# Mutating a minibinder against a Terasakiella response regulator

Target sequence: MIRPRILIVEDTQSIRMMAASIVETLGGKVVGVANDGIEAEEKFLKHKPDLTLLDIEMPNRNGIDTLSTLLNIQGDAKIVMLTAVGDISVAERCIRLGACGYLMKDFQSPEFKDGLKQLLDTA

Starting binder sequence: PETELEIIQELLNDFFTAWERVERRVRRRGGRRSDADQRLLALMEAIGEDLYALFREILAREEAAQ

Modelled complex:
């Protein structure tokens, strides 16, 4: 199986690198990282990833705006939202707007790892 | 026996968790950062980048050995 190519969009560097390490361990290839929506657009166009992990909560430009931007570029883009505990209603709104799923930012949980593995296998 | 990959994954996990705690505390101060906070964050960033690079080297070696 060809390694799915993953873009990670998250403004907190430690969280970006933690997510990247899990993606790589599970067989994905991190082709780019971005710390805001502007960089996300640039990296998305440059790398044309198979799957984008997008944090809902970014301080300067929120993930919903970034989601809309990326879907305007590619309407069938596979974008999975990363959400904190308590943001389920926002994550569900993102699904209605076109995100293909969401994962809780509980990186050590079996739910996160299993969910990410399934997304990587279907990407 | 505990593998090299398992060891580095545990270290990444512990370090990145601690790093996130520091980032979160500095953010909660509303942008007021002491010189010590700035130096701590810069050091954690440098260490984190080095640890991640080492993780990738170990992962590649383990995958090649299989």
């Amino acid at each position: 199986m060809i390694r799915p190519r993953i873009l990670i969009v998250e403004d907190t560097q430690s969280i970006r690198m933690m997510a990247a390490s899990i993606v790589e361990t599970l067989g994905g290839k991190v082709v780019g990282v971005a710390n805001d929506g502007i960089e996300a657009e640039e990296k998305f166009l440059k790398h044309k990833p198979d799957l984008t992990l997008l944090d809902i909560e970014m301080p300067n430009r929120n993930g919903i705006d970034t989601l809309s931007t990326l879907l305007n570029i590619q309407g069938d883009a596979k974008i999975v939202m990363l959400t904190a505990v308590g943001d389920i209603s926002v994550a569900e709104r993102c699904i209605r707007l076109g995100a293909c799923g969401y994962l809780m930012k509980d990186f050590q949980s079996p739910e996160f790892k299993d969910g990410l593995k399934q997304l990587l296998d279907t990407a | 026996p505990e593998t090299e990959l398992e060891i580095i994954q545990e270290l990444l996990n512990d370090f990145f968790t601690a790093w996130e705690r520091v980032e979160r505390r500095v953010r909660r101060r509303g942008g007021r950062r002491s010189d010590a906070d700035q130096r701590l964050l810069a050091l954690m960033e440098a260490i984190g980048e080095d640890l991640y690079a080492l993780f990738r080297e170990i992962l590649a070696r383990e995958e090649a050995a299989q």

The target was a response regulator transcription factor from a Terasakiella species, possibly a single domain of that protein. The site followed the target helix from Q13 to T25 and included neighbouring loops. Its middle was hydrophobic, around M17 and M18, while T12, Q13 and S14 formed one polar end and E24 and T25 the other.

The 66-residue binder met this surface with two helices. Helix 1 placed F16 and W19 near the methionines, and helix 2 laid Y52, F55 and L59 along the stretch from target M17 to E24. All structures and outcomes here reflect how a predictive model saw the interface, and none was measured in a laboratory. Each round mutated the working design, meaning the best design up to that point.

## Round 1: N13→H/T17→Y/Y52→T/L59→N

The N13→H/T17→Y/Y52→T/L59→N variant scored far below the starting design and was dropped. It could not be placed reliably, so its contacts were unknown. Originally, binder N13 hydrogen-bonded to target Q108, T17 grazed target M18, Y52 covered target M17, A20 and S21, and L59 rested on target E24. Smaller polar residues at binder positions 52 and 59 may have stripped helix 2 of packing surface.

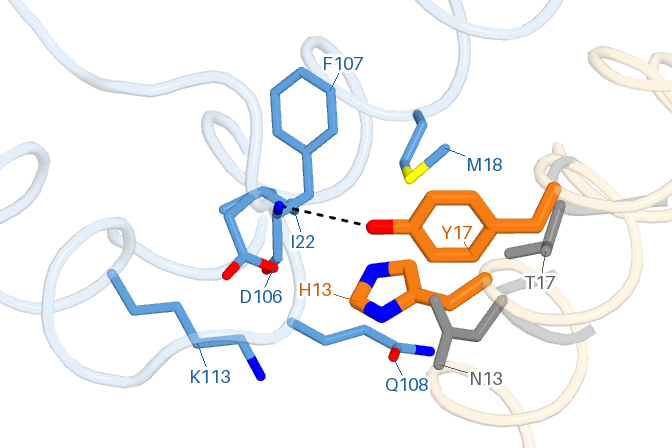
Binder N13→H/T17→Y near target M18, I22 and Q108, with old side chains gray, new ones orange and target residues blue. Each close-up shows one of several predicted models, with close polar atoms joined by dashes; only those that persist from model to model count as bonds in the text.

## Round 2: E45→Q

E45→Q gave a better predicted binder, which became the working design. On helix 2, the glutamate had only brushed target Q13, whereas the glutamine packed against it. Binder E49 lost its hydrogen bond to the same residue. A neutral amide, able both to donate and to accept hydrogen bonds, may have suited this spot better than a carboxylate of similar size.

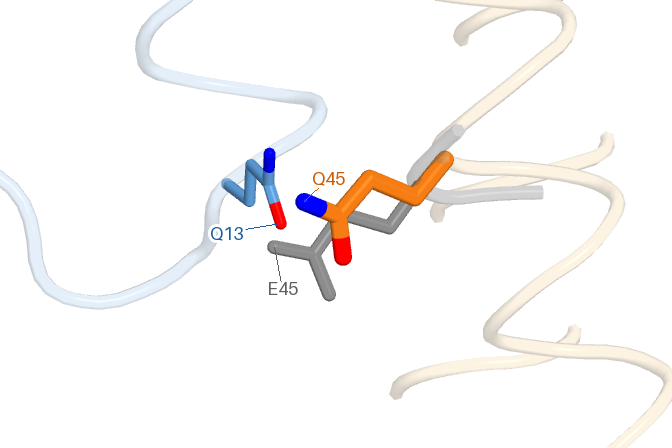
Binder E45→Q beside target Q13.

## Round 3: F16→Y/R56→E

With F16→Y/R56→E, the design scored far below the working design. Binder F16 had packed against target M17 and M18, and R56 had formed a salt bridge with target E24; the variant had no dependable placement. A hydroxyl among the methionines and an acid facing another acid were both plausible causes.

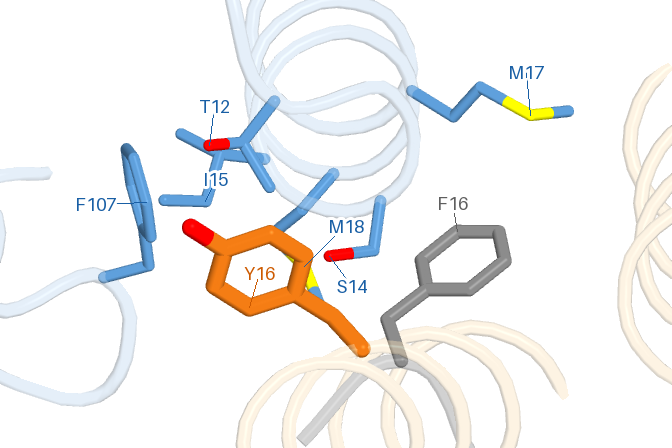
Binder F16→Y, overlaid on the earlier design's pose, near target S14, M17 and M18.

## Round 4: N13→G/W19→T

N13→G/W19→T produced a much poorer predicted binder. Binder N13 had lain against target M18 and Q108, but glycine made no lasting contact. Binder W19 had spanned target Q13, S14 and M17, of which threonine reached only S14. New hydrogen bonds from binder Q45 and E49 to target Q13 apparently did not compensate. Besides removing surface, glycine may have destabilized helix 1.

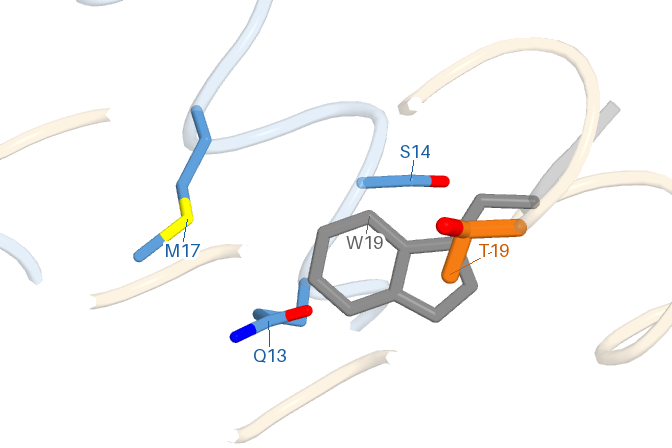
Binder W19→T beside target Q13, S14 and M17.

## Round 5: F16→L/R27→K/Y52→L/L59→E

The combination F16→L/R27→K/Y52→L/L59→E scored far below the working design. No trustworthy complex emerged. The mutations removed binder aromatic rings that had covered the target's methionine patch and replaced the arginine that had hydrogen-bonded to target T12. They also put an acid where binder L59 had touched target E24, so lost packing and charge repulsion could both have contributed.

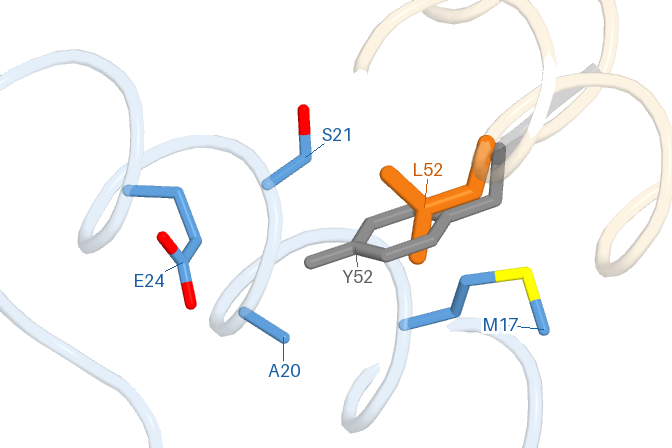
Binder Y52→L near target M17, A20, S21 and E24.

## Round 6: F55→R/R56→K

A much poorer predicted binder resulted from F55→R/R56→K. Its position on the target was uncertain. Binder F55 had packed against target S21 and E24, next to the salt bridge made by binder R56. Extra positive charge near target E24 seemed a poor substitute for a flat hydrophobic ring and the original arginine geometry, though the two effects were not separated.

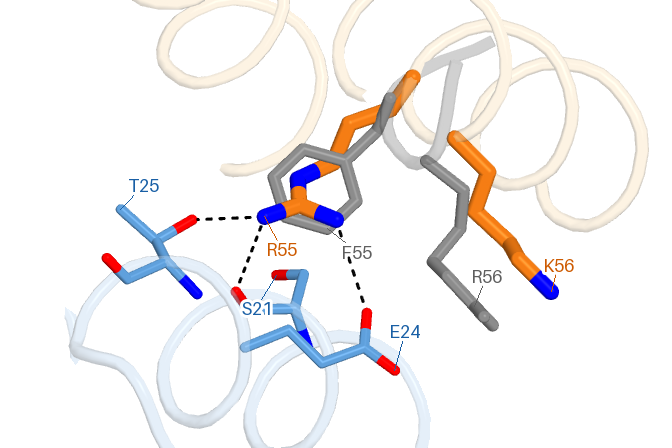
Binder F55→R/R56→K near target S21, E24 and T25.

## Round 7: Q9→M/N13→F/F15→H/W19→L

Q9→M/N13→F/F15→H/W19→L, all on helix 1, scored below the working design. Binder M9 gave up the glutamine's hydrogen bonds to target S21 and T25, F13 retained packing on target M18 and Q108, and L19 reached only target S14. Binder Y52 also lost contact with target S21. Position 15 of the binder did not steadily touch the target before or after, so any effect there was probably indirect, perhaps through the binder's fold.

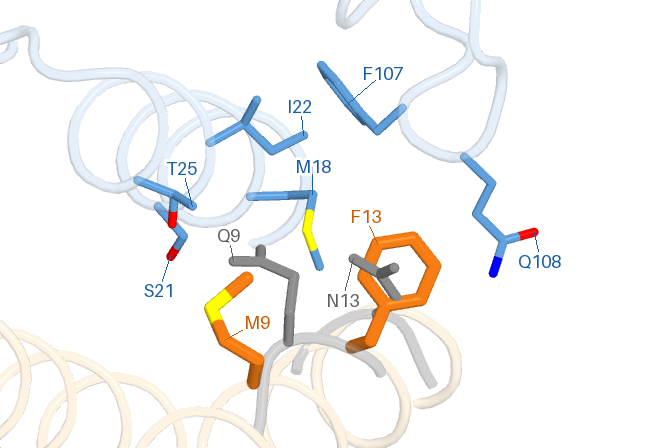
Binder Q9→M/N13→F near target M18, S21, T25 and Q108.

## Round 8: Q9→M/N13→F/W19→L/E63→R

Q9→M/N13→F/W19→L/E63→R scored above the working design, and all four mutations were carried forward. Binder F13 settled on the hydrophobic target residues M18 and I22, while M9 and L19 again made less contact than their predecessors. On helix 2, E63 had made no stable contact, but R63 hydrogen-bonded to the backbone of target E24 and T25, despite the nearby positive charge of target R3. Binder L12 also gained packing on target S21.

This variant differed from that of round 7 only in keeping F15 and adding R63. Either difference, or both, could explain the reversal.

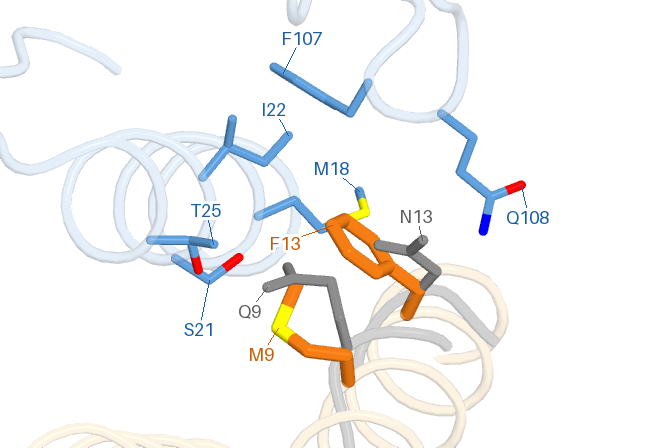
Binder Q9→M/N13→F near target M18, S21, I22 and T25.

## Round 9: F13→V/E20→D/R27→K/Q45→F

The F13→V/E20→D/R27→K/Q45→F variant was a poorer predicted binder. It did gain contacts: binder V13 added target F107 and Q108, D20 hydrogen-bonded to target S14, and F45 packed against target Q13 and S14. However, binder Q45's backbone hydrogen bond with target Q13 disappeared, as did the bonds from binder E23 to the backbone of target Q13 and S14. Binder K27 also lacked the arginine's light touch on target T12. These polar losses may have outweighed the added packing.

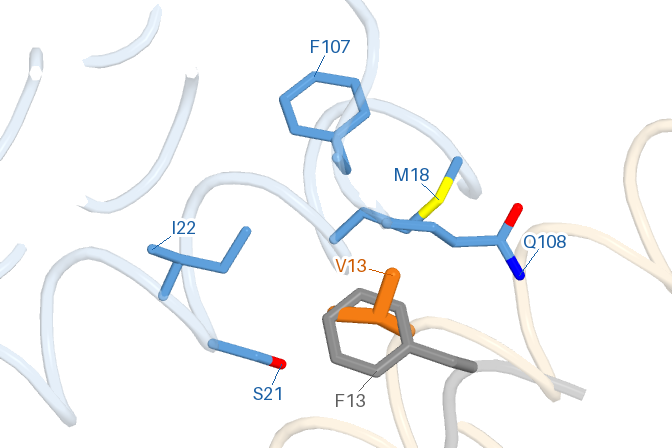
Binder F13→V among target M18, I22, F107 and Q108.

## Round 10: F16→L/T17→Y

F16→L/T17→Y made a better predicted binder and was adopted into the working design. Binder L16 kept the phenylalanine's contacts with target S14, M17 and M18, and Y17 packed against target M18, which threonine had only skimmed. Elsewhere, binder E20 and E49 gained packing on target I15 and M17, respectively, while binder L12 eased away from target S21.

Fuller coverage of the methionines was a likely reason. Each mutation had appeared in a much poorer combination, in round 1 or 5, showing how little a group's outcome can say about one member.

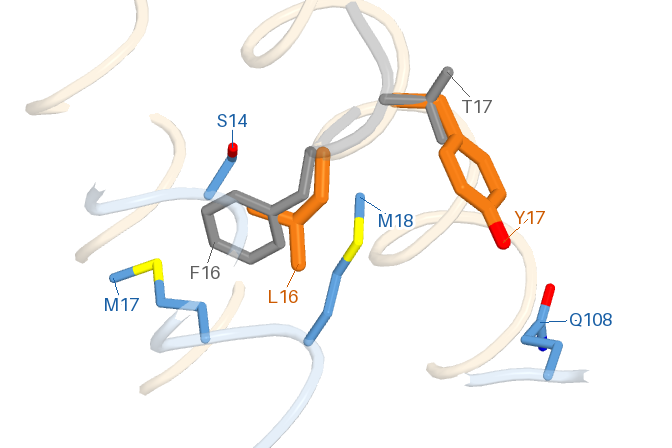
Binder F16→L/T17→Y beside target S14, M17 and M18.

## Round 11: Y17→F

Y17→F scored about level with the working design, so tyrosine stayed. Both rings packed against target M18. This suggested that the ring supplied the useful contact and that the hydroxyl added little.

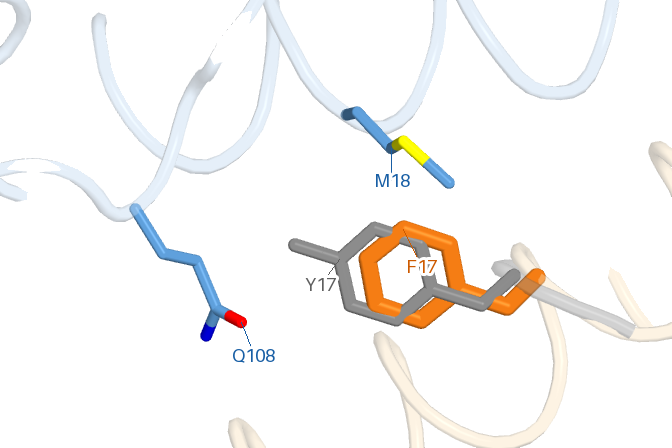
Binder Y17→F near target M18 and Q108.

## Round 12: E23→D/Y52→R/F55→L/L59→E

After E23→D/Y52→R/F55→L/L59→E, the variant scored far below the working design. Its binding mode was unresolved. Binder E23 had hydrogen-bonded to target S14 and to the backbone of target Q13 and S14, which the shorter aspartate might not reach. Helix 2 simultaneously lost the rings flanking target S21 and, as in round 5, gained an acid where it had faced target E24.

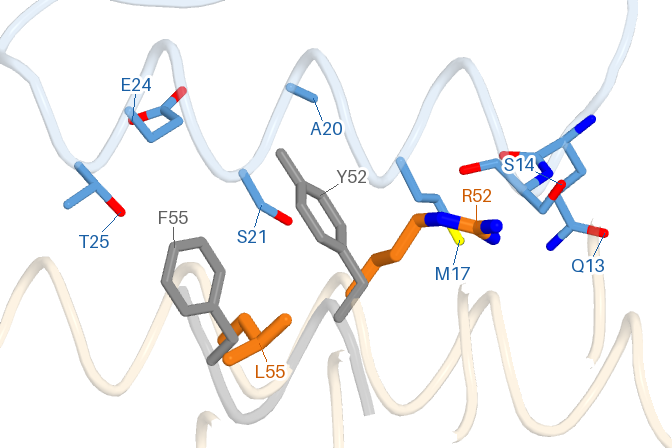
Binder Y52→R/F55→L, superimposed on the earlier design's pose, near target M17, A20, S21 and E24.

## Round 13: E20→N

E20→N was neither a better nor a poorer predicted binder and was not kept. The glutamate on helix 1 had packed against target I15, whereas asparagine hydrogen-bonded to target S14. The exchange appeared roughly even, implying that this position did not need a negative charge.

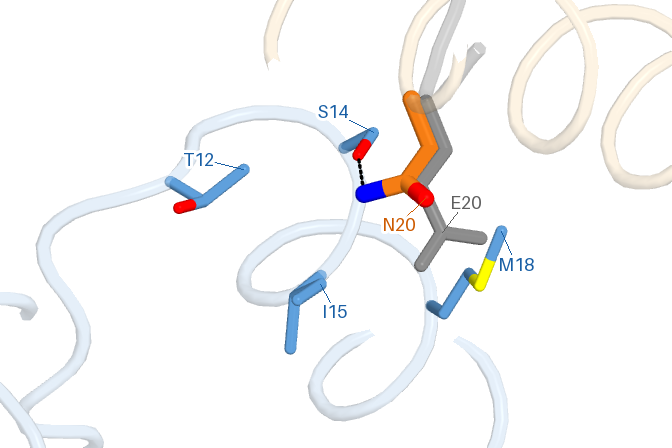
Binder E20→N near target S14 and I15.

## Round 14: L12→A/L16→A/L19→Y/R63→S

L12→A/L16→A/L19→Y/R63→S yielded a far poorer predicted binder. Its placement was too uncertain to show new contacts. Binder L16 had covered target S14, M17 and M18, and L12 had lightly touched target S21, so the alanines probably left gaps. Tyrosine at binder position 19 may have crowded target S14, and serine was probably too short to replace R63's bond to the backbone of target E24.

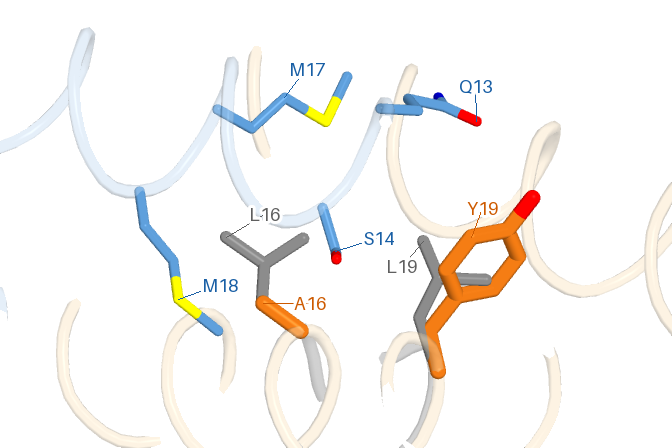
Binder L16→A/L19→Y, laid onto the earlier design's pose, near target Q13, S14, M17 and M18.

## Round 15: L16→Y/R33→A

The pair L16→Y/R33→A scored below the working design. Binder Y16 still packed against target M17 and M18 but lost the leucine's contact with target S14. Binder residue 33 lay in a loop, without persistent target contact in either form. Tyrosine was therefore the likelier cause, consistent with round 3, although an indirect effect of the loop remained possible.

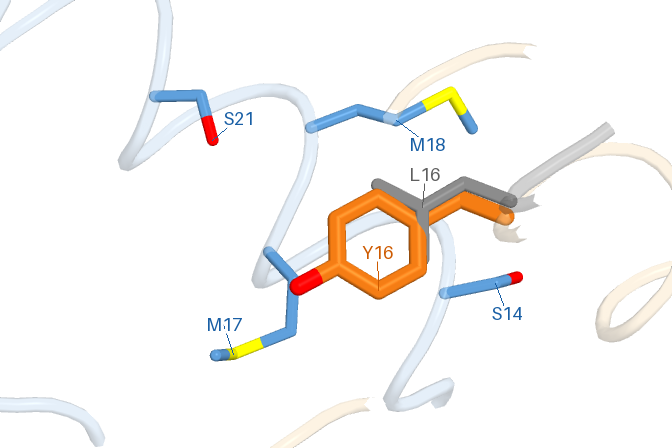
Binder L16→Y beside target S14, M17, M18 and S21.

## Round 16: Y17→R/G48→F/F55→L/R56→N

Y17→R/G48→F/F55→L/R56→N scored far below the working design, which was retained. No reliable arrangement was predicted. The mutations removed the rings resting on target M18 and S21, along with the arginine paired with target E24. Binder G48 had just reached target M17, so a phenylalanine there may also have lacked room.

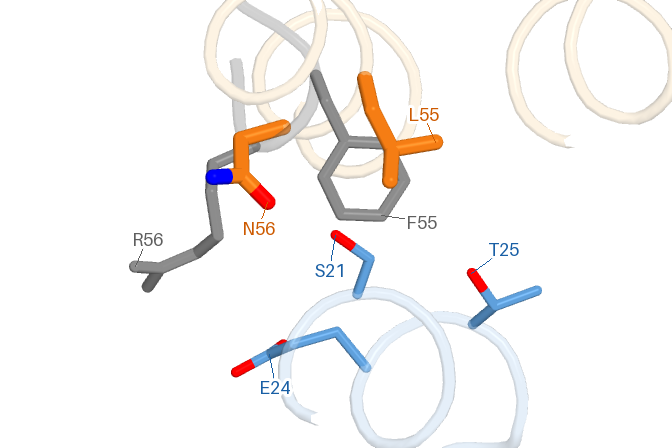
Binder F55→L/R56→N near target S21, E24 and T25.

## The final design

The best design overall was the one from round 10: PETELEIIMELLFDFLYALERVERRVRRRGGRRSDADQRLLALMQAIGEDLYALFREILARERAAQ

It carried Q9→M/N13→F/F16→L/T17→Y/W19→L/E45→Q/E63→R, accumulated in rounds 2, 8 and 10. It scored far above the starting design, and its interface was predicted with confidence.

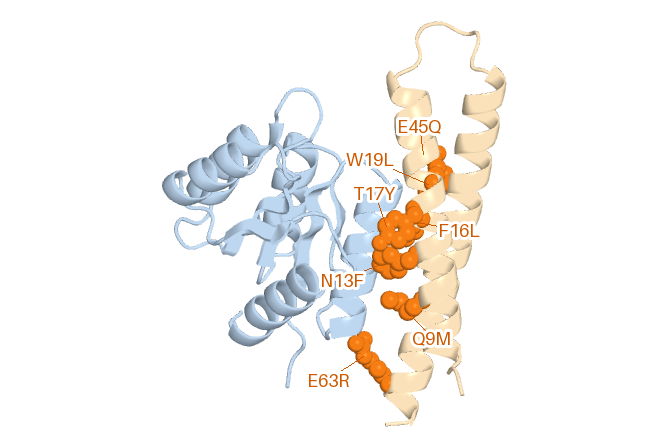
The final complex, with the target pale blue, the binder pale orange and side chains that differ from the start as orange spheres.

## What the predictions favored for this target

At the centre, the predictions favored hydrophobic cover for target M17, M18 and I22, supplied by binder F13, L16 and either tyrosine or phenylalanine at 17. Binder Y52 and F55 continued that cover toward target S21 and E24. Every variant replacing either of those two rings scored far lower, though always alongside other mutations.

Around target T12, Q13 and S14, they favored long polar side chains: binder E23, R27 and E49 for hydrogen bonds, and a neutral glutamine at 45, the only improvement traced to a single mutation. Binder L19 added packing on target S14, and binder position 20 accepted glutamate or asparagine. At target E24, the favored arrangement combined a salt bridge from binder R56, packing from L59 and a bond from R63 to the target backbone.

The predictions disfavored combinations that put acids at binder positions 56 or 59, tyrosine or alanine at 16, or glycine at 13, or that disturbed the hydrogen bonds of binder E23. Added contacts alone were not enough: the best predicted binder covered the methionines while keeping polar anchors at both ends of the target helix.